Substitutions in a minibinder against a Nocardioides DUF6752 protein

The starting design was an 85-residue minibinder that laid two helices against a largely helical site on a DUF6752 domain-containing protein from Nocardioides. All structures and outcomes here were computed, so they reflect predicted interfaces and not measured affinities.

Target sequence: MASGNAKDFARRVRGLVEDRVRGSKAYESTLRARVQRLEEELEADRQLHRKVAELSDVVAELLIPIQDRDDAKVNEVLSRYRKTI

Starting design: SAELIRAYYRLIGNINMAISMYEKALAEELAKNGKSKKSEKIEDIIDFLKRALPSSQKNLKYLLKQAARQAGEAAAAALLSSHHN

In silico complex, binder last:
Amino acid sequence: MASGNAKDFARRVRGLVEDRVRGSKAYESTLRARVQRLEEELEADRQLHRKVAELSDVVAELLIPIQDRDDAKVNEVLSRYRKTI
Amino acid sequence: SAELIRAYYRLIGNINMAISMYEKALAEELAKNGKSKKSEKIEDIIDFLKRALPSSQKNLKYLLKQAARQAGEAAAAALLSSHHN
């Protein structure tokens, strides 16, 4: 009776501790997922800001009369375009 | 951000203007000299611009969707604050 009760008690206590640790890990995993999603959204925003700035600069160069245009800058972007699109 | 959205509207307008300008320049070069290294360069520029247009429109669509989501969140917050006051 005492030995069986002690083993039963110890098993129940161990189960409660394991459940608490499991709940804490699930909560931490949820927070990490939320942080990761926010970081991805911020990075996407930064990429779009860089893309609009770069593309705007090239398109503005393309609108300049040919005698004043920086053709090296245009050629660089056209070369990169072939690799990325 | 509203500034980024305005930058994409301006970019798309400039891309459309550049396409029109270079298509006219291509027609003039072909009429004057036929197919040439210059006409091939103009064709490359037009191809770049015509690919950049839908890419920029897709990015603008994403930004407008994000702005609509943020506006919905702000409206919900204001409603909840008004209800509690």
């Amino acid at each position: 009776m005492a030995s069986g009760n002690a083993k039963d008690f110890a098993r129940r206590v161990r189960g409660l501790v394991e459940d608490r640790v499991r709940g804490s890990k699930a909560y931490e995993s949820t927070l990490r997922a939320r942080v990761q999603r926010l970081e991805e959204e911020l990075e996407a925003d930064r990429q779009l800001h860089r893309k609009v700035a770069e593309l705007s600069d090239v398109v503005a160069e393309l609108l300049i009369p040919i005698q004043d245009r920086d053709d090296a800058k245009v050629n660089e972007v056209l070369s990169r375009y072939r690799k990325t699109i | 951000s509203a500034e980024l959205i305005r930058a994409y509207y301006r970019l798309i307008g400039n891309i459309n203007m550049a396409i029109s300008m270079y298509e006219k320049a291509l027609a003039e070069e072909l009429a004057k000299n036929g197919k040439s290294k210059k006409s091939e360069k103009i064709e490359d520029i037009i191809d770049f611009l015509k690919r950049a247009l839908p890419s920029s429109q897709k990015n603008l669509k994403y930004l407008l969707k994000q702005a609509a989501r943020q506006a919905g969140e702000a409206a919900a917050a204001a409603l909840l604050s008004s209800h509690h006051n």

On binder helix 1, Leu4, Tyr8, Leu11, Ile15 and Ala18 followed a hydrophobic strip formed by target Leu48, Val52, Leu55, Val59 and Leu63. On helix 2, Ile45, Phe48 and Leu49 gathered around target Leu62, while Asn59, Tyr62 and Leu63 covered target Leu48. Each variant was made from, and compared with, the best design so far, called the reference.

Variant 1 carried Y22N, K38Q and Q66R. Tyr22 had rested on target Leu62 and hydrogen-bonded to its backbone and to target Arg69; Lys38 and Gln66 had no lasting partners. Due to these substitutions, the predicted interaction was reinforced, and this became the reference. Asn22 kept both hydrogen bonds, Gln38 met target Ile66, and Arg66 bonded to the backbone of target Glu41. Arg66 and Lys41 also formed salt bridges with target Asp45 and Asp71, respectively. Better charge pairing probably helped, although no substitution was tested alone.

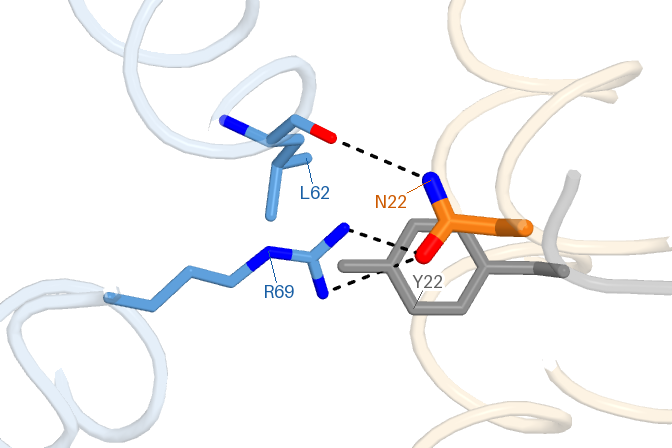
Y22N beside target Leu62 and Arg69, with the old side chain gray, the new one orange and target residues blue. In every panel, a dashed line is a polar contact in that particular model; the text follows the consensus of the predictions, so the two can differ.

Variant 2 carried L11M, L49R and Y62R. Leu11 had touched target Val52, Leu55 and Val59, Leu49 target Leu62, and Tyr62 target Ala44 and Leu48. Here the substitutions sharply lowered predicted binding. No reliable pose emerged, possibly because two arginines brought charge onto nonpolar surfaces.

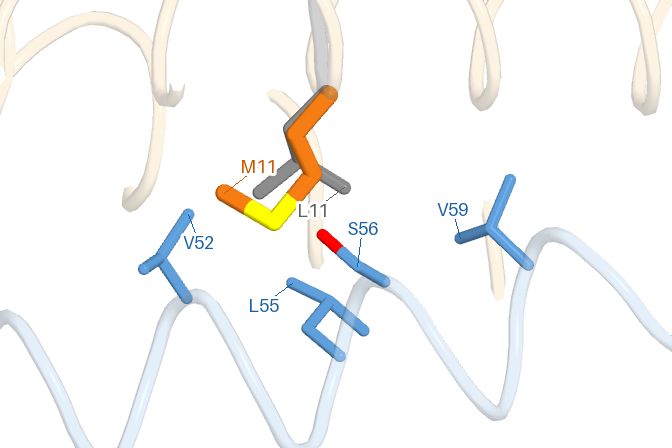
L11M, overlaid on the earlier pose, near target Val52, Leu55 and Val59.

Variant 3 combined N22T, I45E, R66K and R69M. Asn22 and Ile45 had both contacted target Leu62, while the arginines paired with target Asp45 and Glu41. Once these were in the sequence, computed affinity was lower. Glu45 gained a salt bridge to target Arg69, but Thr22 made neither hydrogen bond, Lys66 only grazed target Asp45, and Met69 was disengaged. The polar losses apparently outweighed the new pair.

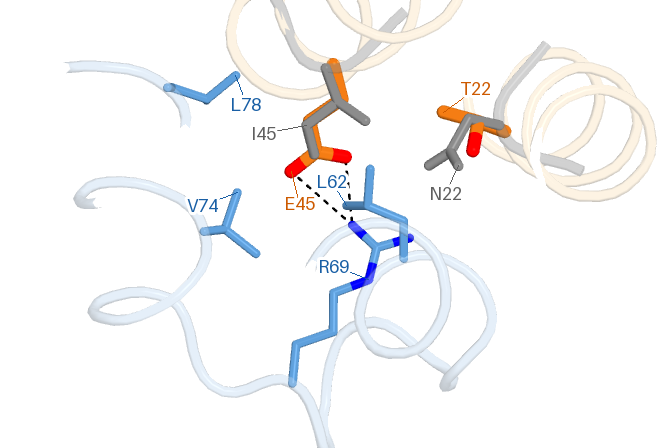
I45E and N22T near target Leu62, Arg69 and Val74.

Variant 4 introduced A7R, K41D and A77L. Ala7 had touched target Val52, Lys41 had paired with target Asp71, and Ala77 was free. With these substitutions, the binder was expected to bind about as tightly, and the reference stood. Arg7 still lay on Val52, Leu77 brushed target Arg34, and Asp41 lost the salt bridge, which therefore seemed dispensable in this setting.

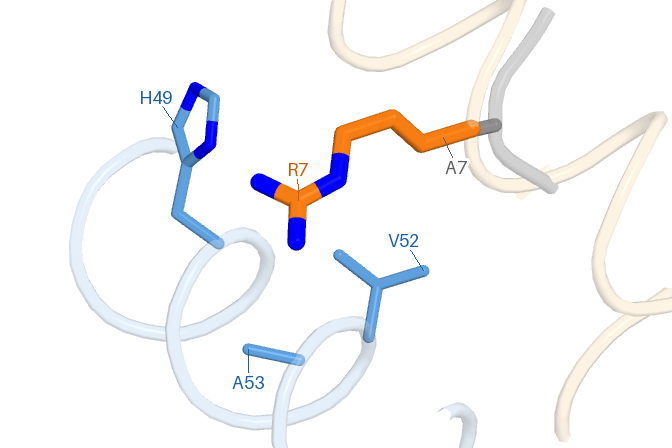
A7R near target His49, Val52 and Ala53.

Variant 5 carried A18L, N22W, R51V and N59Y. Ala18 had contacted target Leu63, Asn22 target Leu62 and Arg69, and Asn59 target Leu48; Arg51 skimmed target Tyr81 and Ile85. By the model's reckoning, this was a weaker binder than the reference. The three enlarged side chains reached additional partners, but the Arg69 hydrogen bond vanished, and binder Asn14, Ile15 and Met21 lost their packing. The added bulk may have propped helix 1 away.

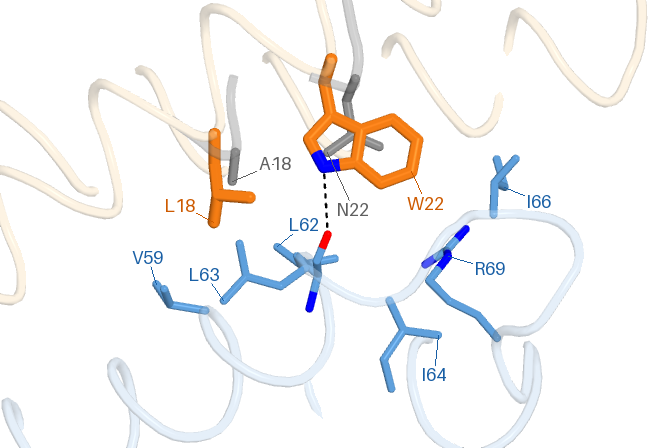
N22W and A18L near target Val59, Leu62, Leu63, Ile66 and Arg69.

Variant 6 combined I15Y, N22H and R69A. Ile15 had touched target Val59, Asn22 held its two hydrogen bonds, and binder Arg69 contacted target Arg37 and Glu41. Our model suggested little effect on recognition of the target, and the set was not kept. Tyr15 stayed on Val59, and His22 still bonded to target Arg69. Ala69 gave up both an attraction to Glu41 and a repulsion from Arg37, which perhaps cancelled.

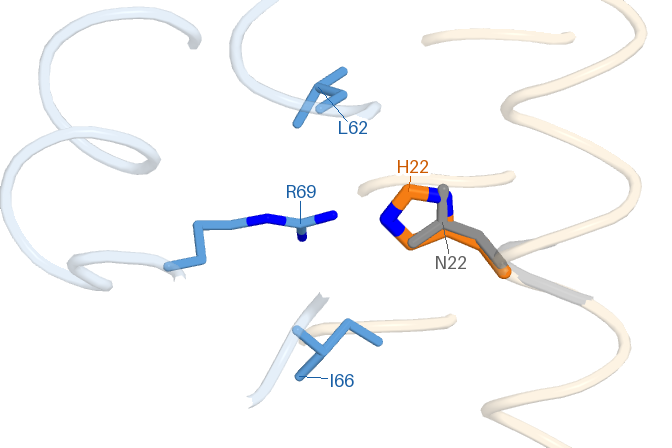
N22H near target Leu62, Ile66 and Arg69.

Variant 7 introduced Y8M, I15L and N59Y. Tyr8 had covered target Leu48 and Val52 and bonded to the Leu48 backbone; Ile15 touched target Val59, and Asn59 target Leu48. Due to these changes, the modelled interaction was severely undermined. The binder could not be placed with confidence, so loss of the Tyr8 ring was only one possible cause.

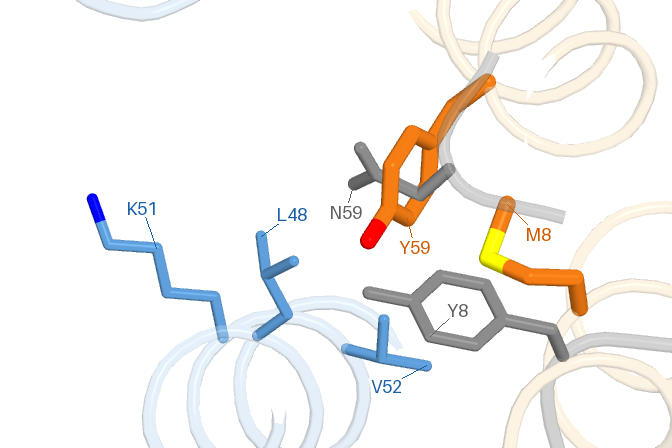
Y8M and N59Y near target Leu48, Lys51 and Val52.

Variant 8 carried N14R, R51K, R66K and R69E. Asn14 had touched target Leu63, Arg51 grazed target Tyr81 and Ile85, and Arg66 and Arg69 paired with target Asp45 and Glu41. Here the substitutions lowered predicted binding. Arg14 kept its contact, but Lys66 paired with Glu41 in place of Asp45, and Glu69 found no partner. Reduced positive charge facing this acidic patch was a plausible cause.

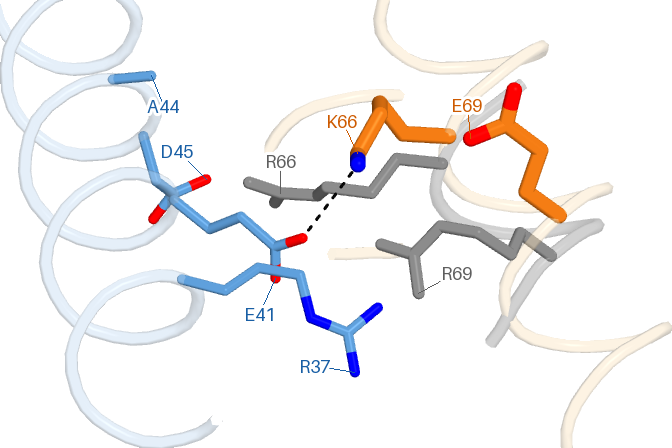
R66K and R69E near target Arg37, Glu41 and Asp45.

Variant 9 combined R51K, A52Q, K58E and N59D. Ala52 had touched target Leu55 and Asn59 target Leu48; Arg51 made only glancing contacts, and Lys58 none that lasted. Once these were in place, predicted affinity was higher, and this became the reference. Gln52 kept Leu55 and added packing and a hydrogen bond with target Tyr81. Asp59 formed a salt bridge with target Lys51, which also bonded to binder Ser55. Binder Lys51 and Glu58 were unengaged, so the gain likely came from the polar contacts bordering the hydrophobic strip.

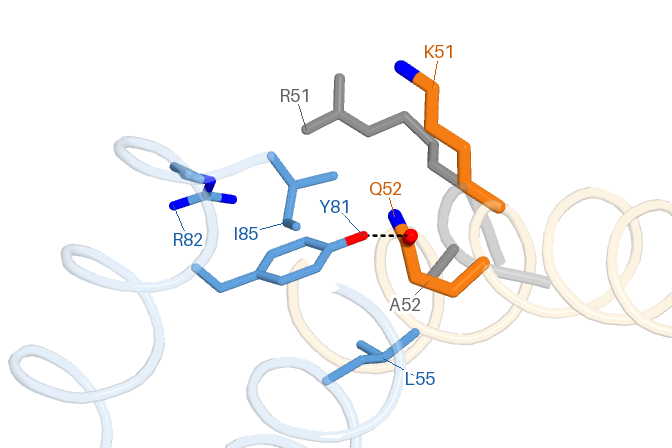
A52Q and R51K near target Leu55, Tyr81 and Ile85.

Variant 10 introduced L4T, M21W, Q38W and L49K. Leu4 had lain against target Asp45, Leu48 and His49, Met21 against target Leu63 through Pro65, and Leu49 against target Leu62; Gln38 brushed target Ile66. With these substitutions, the binder was expected to bind far less tightly. No dependable pose formed, perhaps because two interface leucines had become polar.

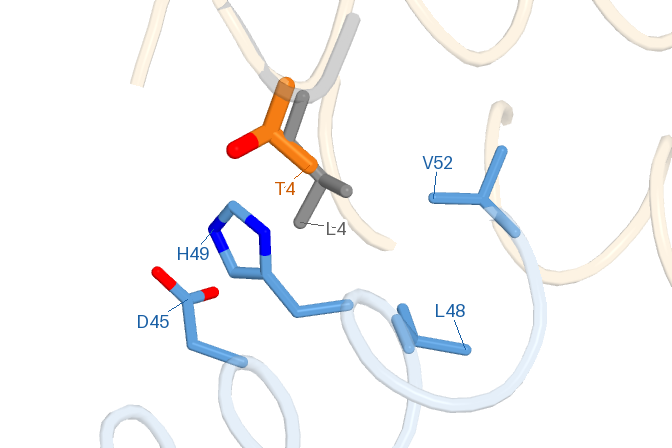
L4T, overlaid on the earlier pose, near target Asp45, Leu48 and His49.

Variant 11 carried I45K, D59P and L63V. Ile45 had touched target Leu62, while Asp59 and Leu63 covered target Leu48. By the model's reckoning, this was a much weaker binder than the reference. Lys45 sat near the like charge of target Arg69, Pro59 lost the bridge to target Lys51, and Val63 scarcely reached Leu48. Proline, lacking a backbone hydrogen-bond donor, may also have disturbed helix 2.

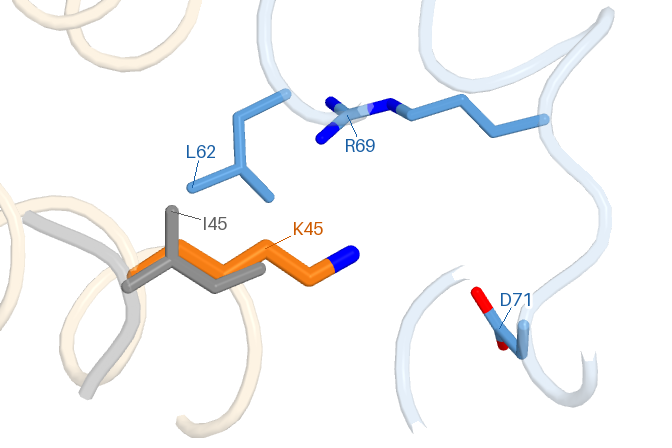
I45K near target Leu62, Arg69 and Asp71.

Variant 12 combined N22D, K41E and Q52A. Asn22 had bonded to target Leu62 and Arg69, Lys41 to target Asp71, and Gln52 to target Tyr81. Our model suggested that the set greatly hindered recognition. Asp22 paired with Arg69 but lost the backbone bond, as expected of a side chain without a donor. The links to Asp71 and Tyr81 also disappeared, and these losses probably compounded.

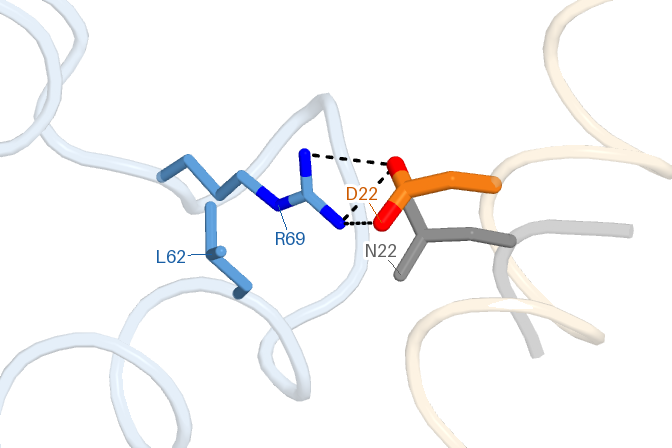
N22D beside target Leu62 and Arg69.

Variant 13 introduced M17I, A18Y and Q52Y. Ala18 had rested on target Leu63, which Met17 only grazed, and Gln52 contacted target Leu55 and Tyr81. Due to these substitutions, the predicted interaction was badly undermined. The pose was uncertain, but two new aromatic rings could have crowded the interface.

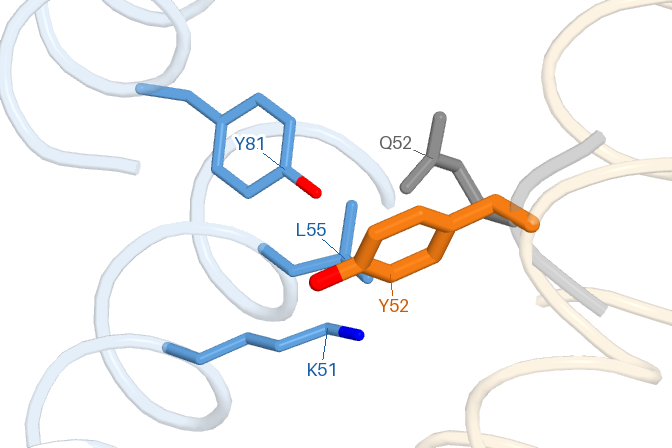
Q52Y, overlaid on the earlier pose, near target Lys51, Leu55 and Tyr81.

Variant 14 carried Y8R, L11F, A18I and L49A. Tyr8 and Leu11 had shared target Val52, Ala18 touched target Leu63, and Leu49 target Leu62. Here the changes lowered computed binding steeply. No trustworthy complex resulted; altering size or charge at four packing positions presumably spoiled the fit.

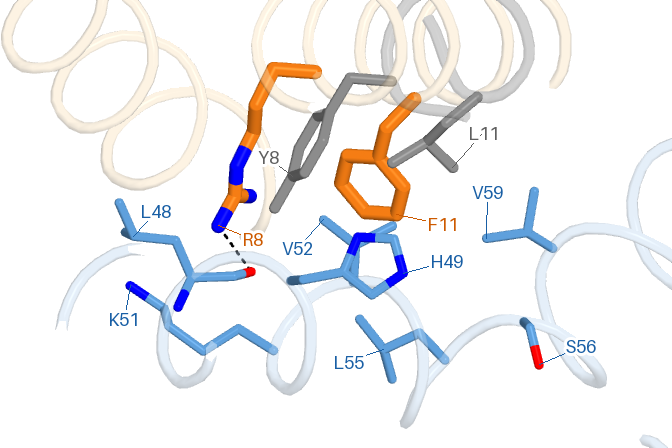
L11F and Y8R near target Leu48, Val52 and Leu55.

Variant 15 combined S1H, A25D and Q52I. Ser1 had skimmed target Asp45 and His49, and Ala25 target Ile66, while Gln52 engaged target Leu55 and Tyr81. Once these were in the sequence, predicted affinity was much lower. His1 and Asp25 made only faint contacts. Ile52 kept Leu55 but lost Tyr81, and binder Phe48 left Leu55. As in variant 12, losing the Tyr81 contact may have contributed.

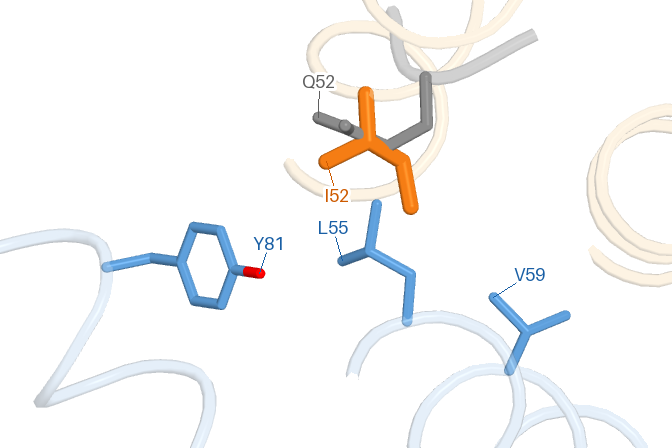
Q52I near target Leu55, Val59 and Tyr81.

Variant 16 introduced L11A, L49I and L63F. Leu11 had touched target Val52 and Leu55, Leu49 target Leu62, and binder Leu63 target Leu48. With these substitutions, far looser binding was expected. The model settled on no clear pose. Alanine may have left a cavity, while the other replacements altered the shape of the packing surface.

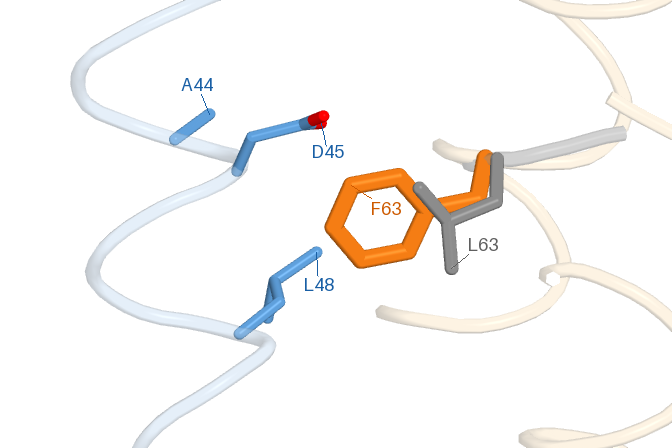
L63F, overlaid on the earlier pose, near target Ala44, Asp45 and Leu48.

Variant 17 carried M21W, A25L and L63F. Met21 had covered target Leu63 through Pro65, Ala25 grazed target Ile66, and binder Leu63 touched target Leu48. By the model's reckoning, this was a weaker binder than the reference. Trp21 added a backbone hydrogen bond to target Ile64, Leu25 settled against Ile66, and Phe63 stayed on Leu48. Elsewhere, binder Leu4 left Leu48 and Gln52 lost its bond to target Tyr81. These mixed changes did not clearly explain the result.

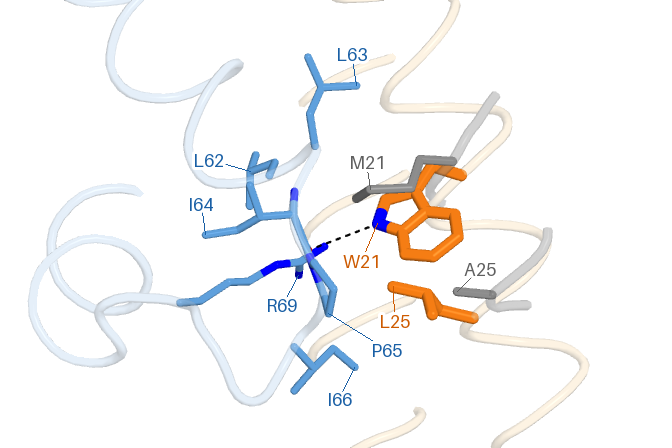
M21W and A25L near target Leu63, Ile64, Pro65 and Ile66.

The best design was variant 9, which carried Y22N, K38Q, R51K, A52Q, K58E, N59D and Q66R. Its interface was confidently modelled, and its predicted binding was far better than that of the start.

Final design: SAELIRAYYRLIGNINMAISMNEKALAEELAKNGKSKQSEKIEDIIDFLKKQLPSSQEDLKYLLKRAARQAGEAAAAALLSSHHN

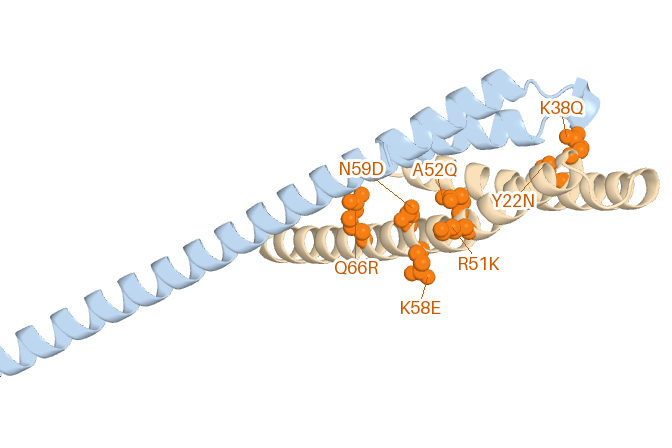
The final complex, with the target pale blue, the binder pale orange and side chains that differ from the start as orange spheres.

The predictions favored a closely fitted hydrophobic core, although grouped substitutions left each position's role an inference. Binder Leu4, Tyr8, Leu11, Ile15, Ala18, Met21, Ile45, Phe48, Leu49, Tyr62 and Leu63 covered the target strip from Leu48 to Leu63. Around it, the model preferred matched polar groups: Asn22 for the target's Leu62 backbone and Arg69, Gln52 for target Tyr81, Asp59 for target Lys51, and Arg66 for target Glu41 and Asp45. It disfavored variants that put charge at binder positions 45 or 49, enlarged Ala18, replaced Gln52 or placed proline in helix 2. Every variant that replaced binder Tyr8, Leu11 or Leu49 lacked a reliable pose, so the predictions supported leaving those three intact.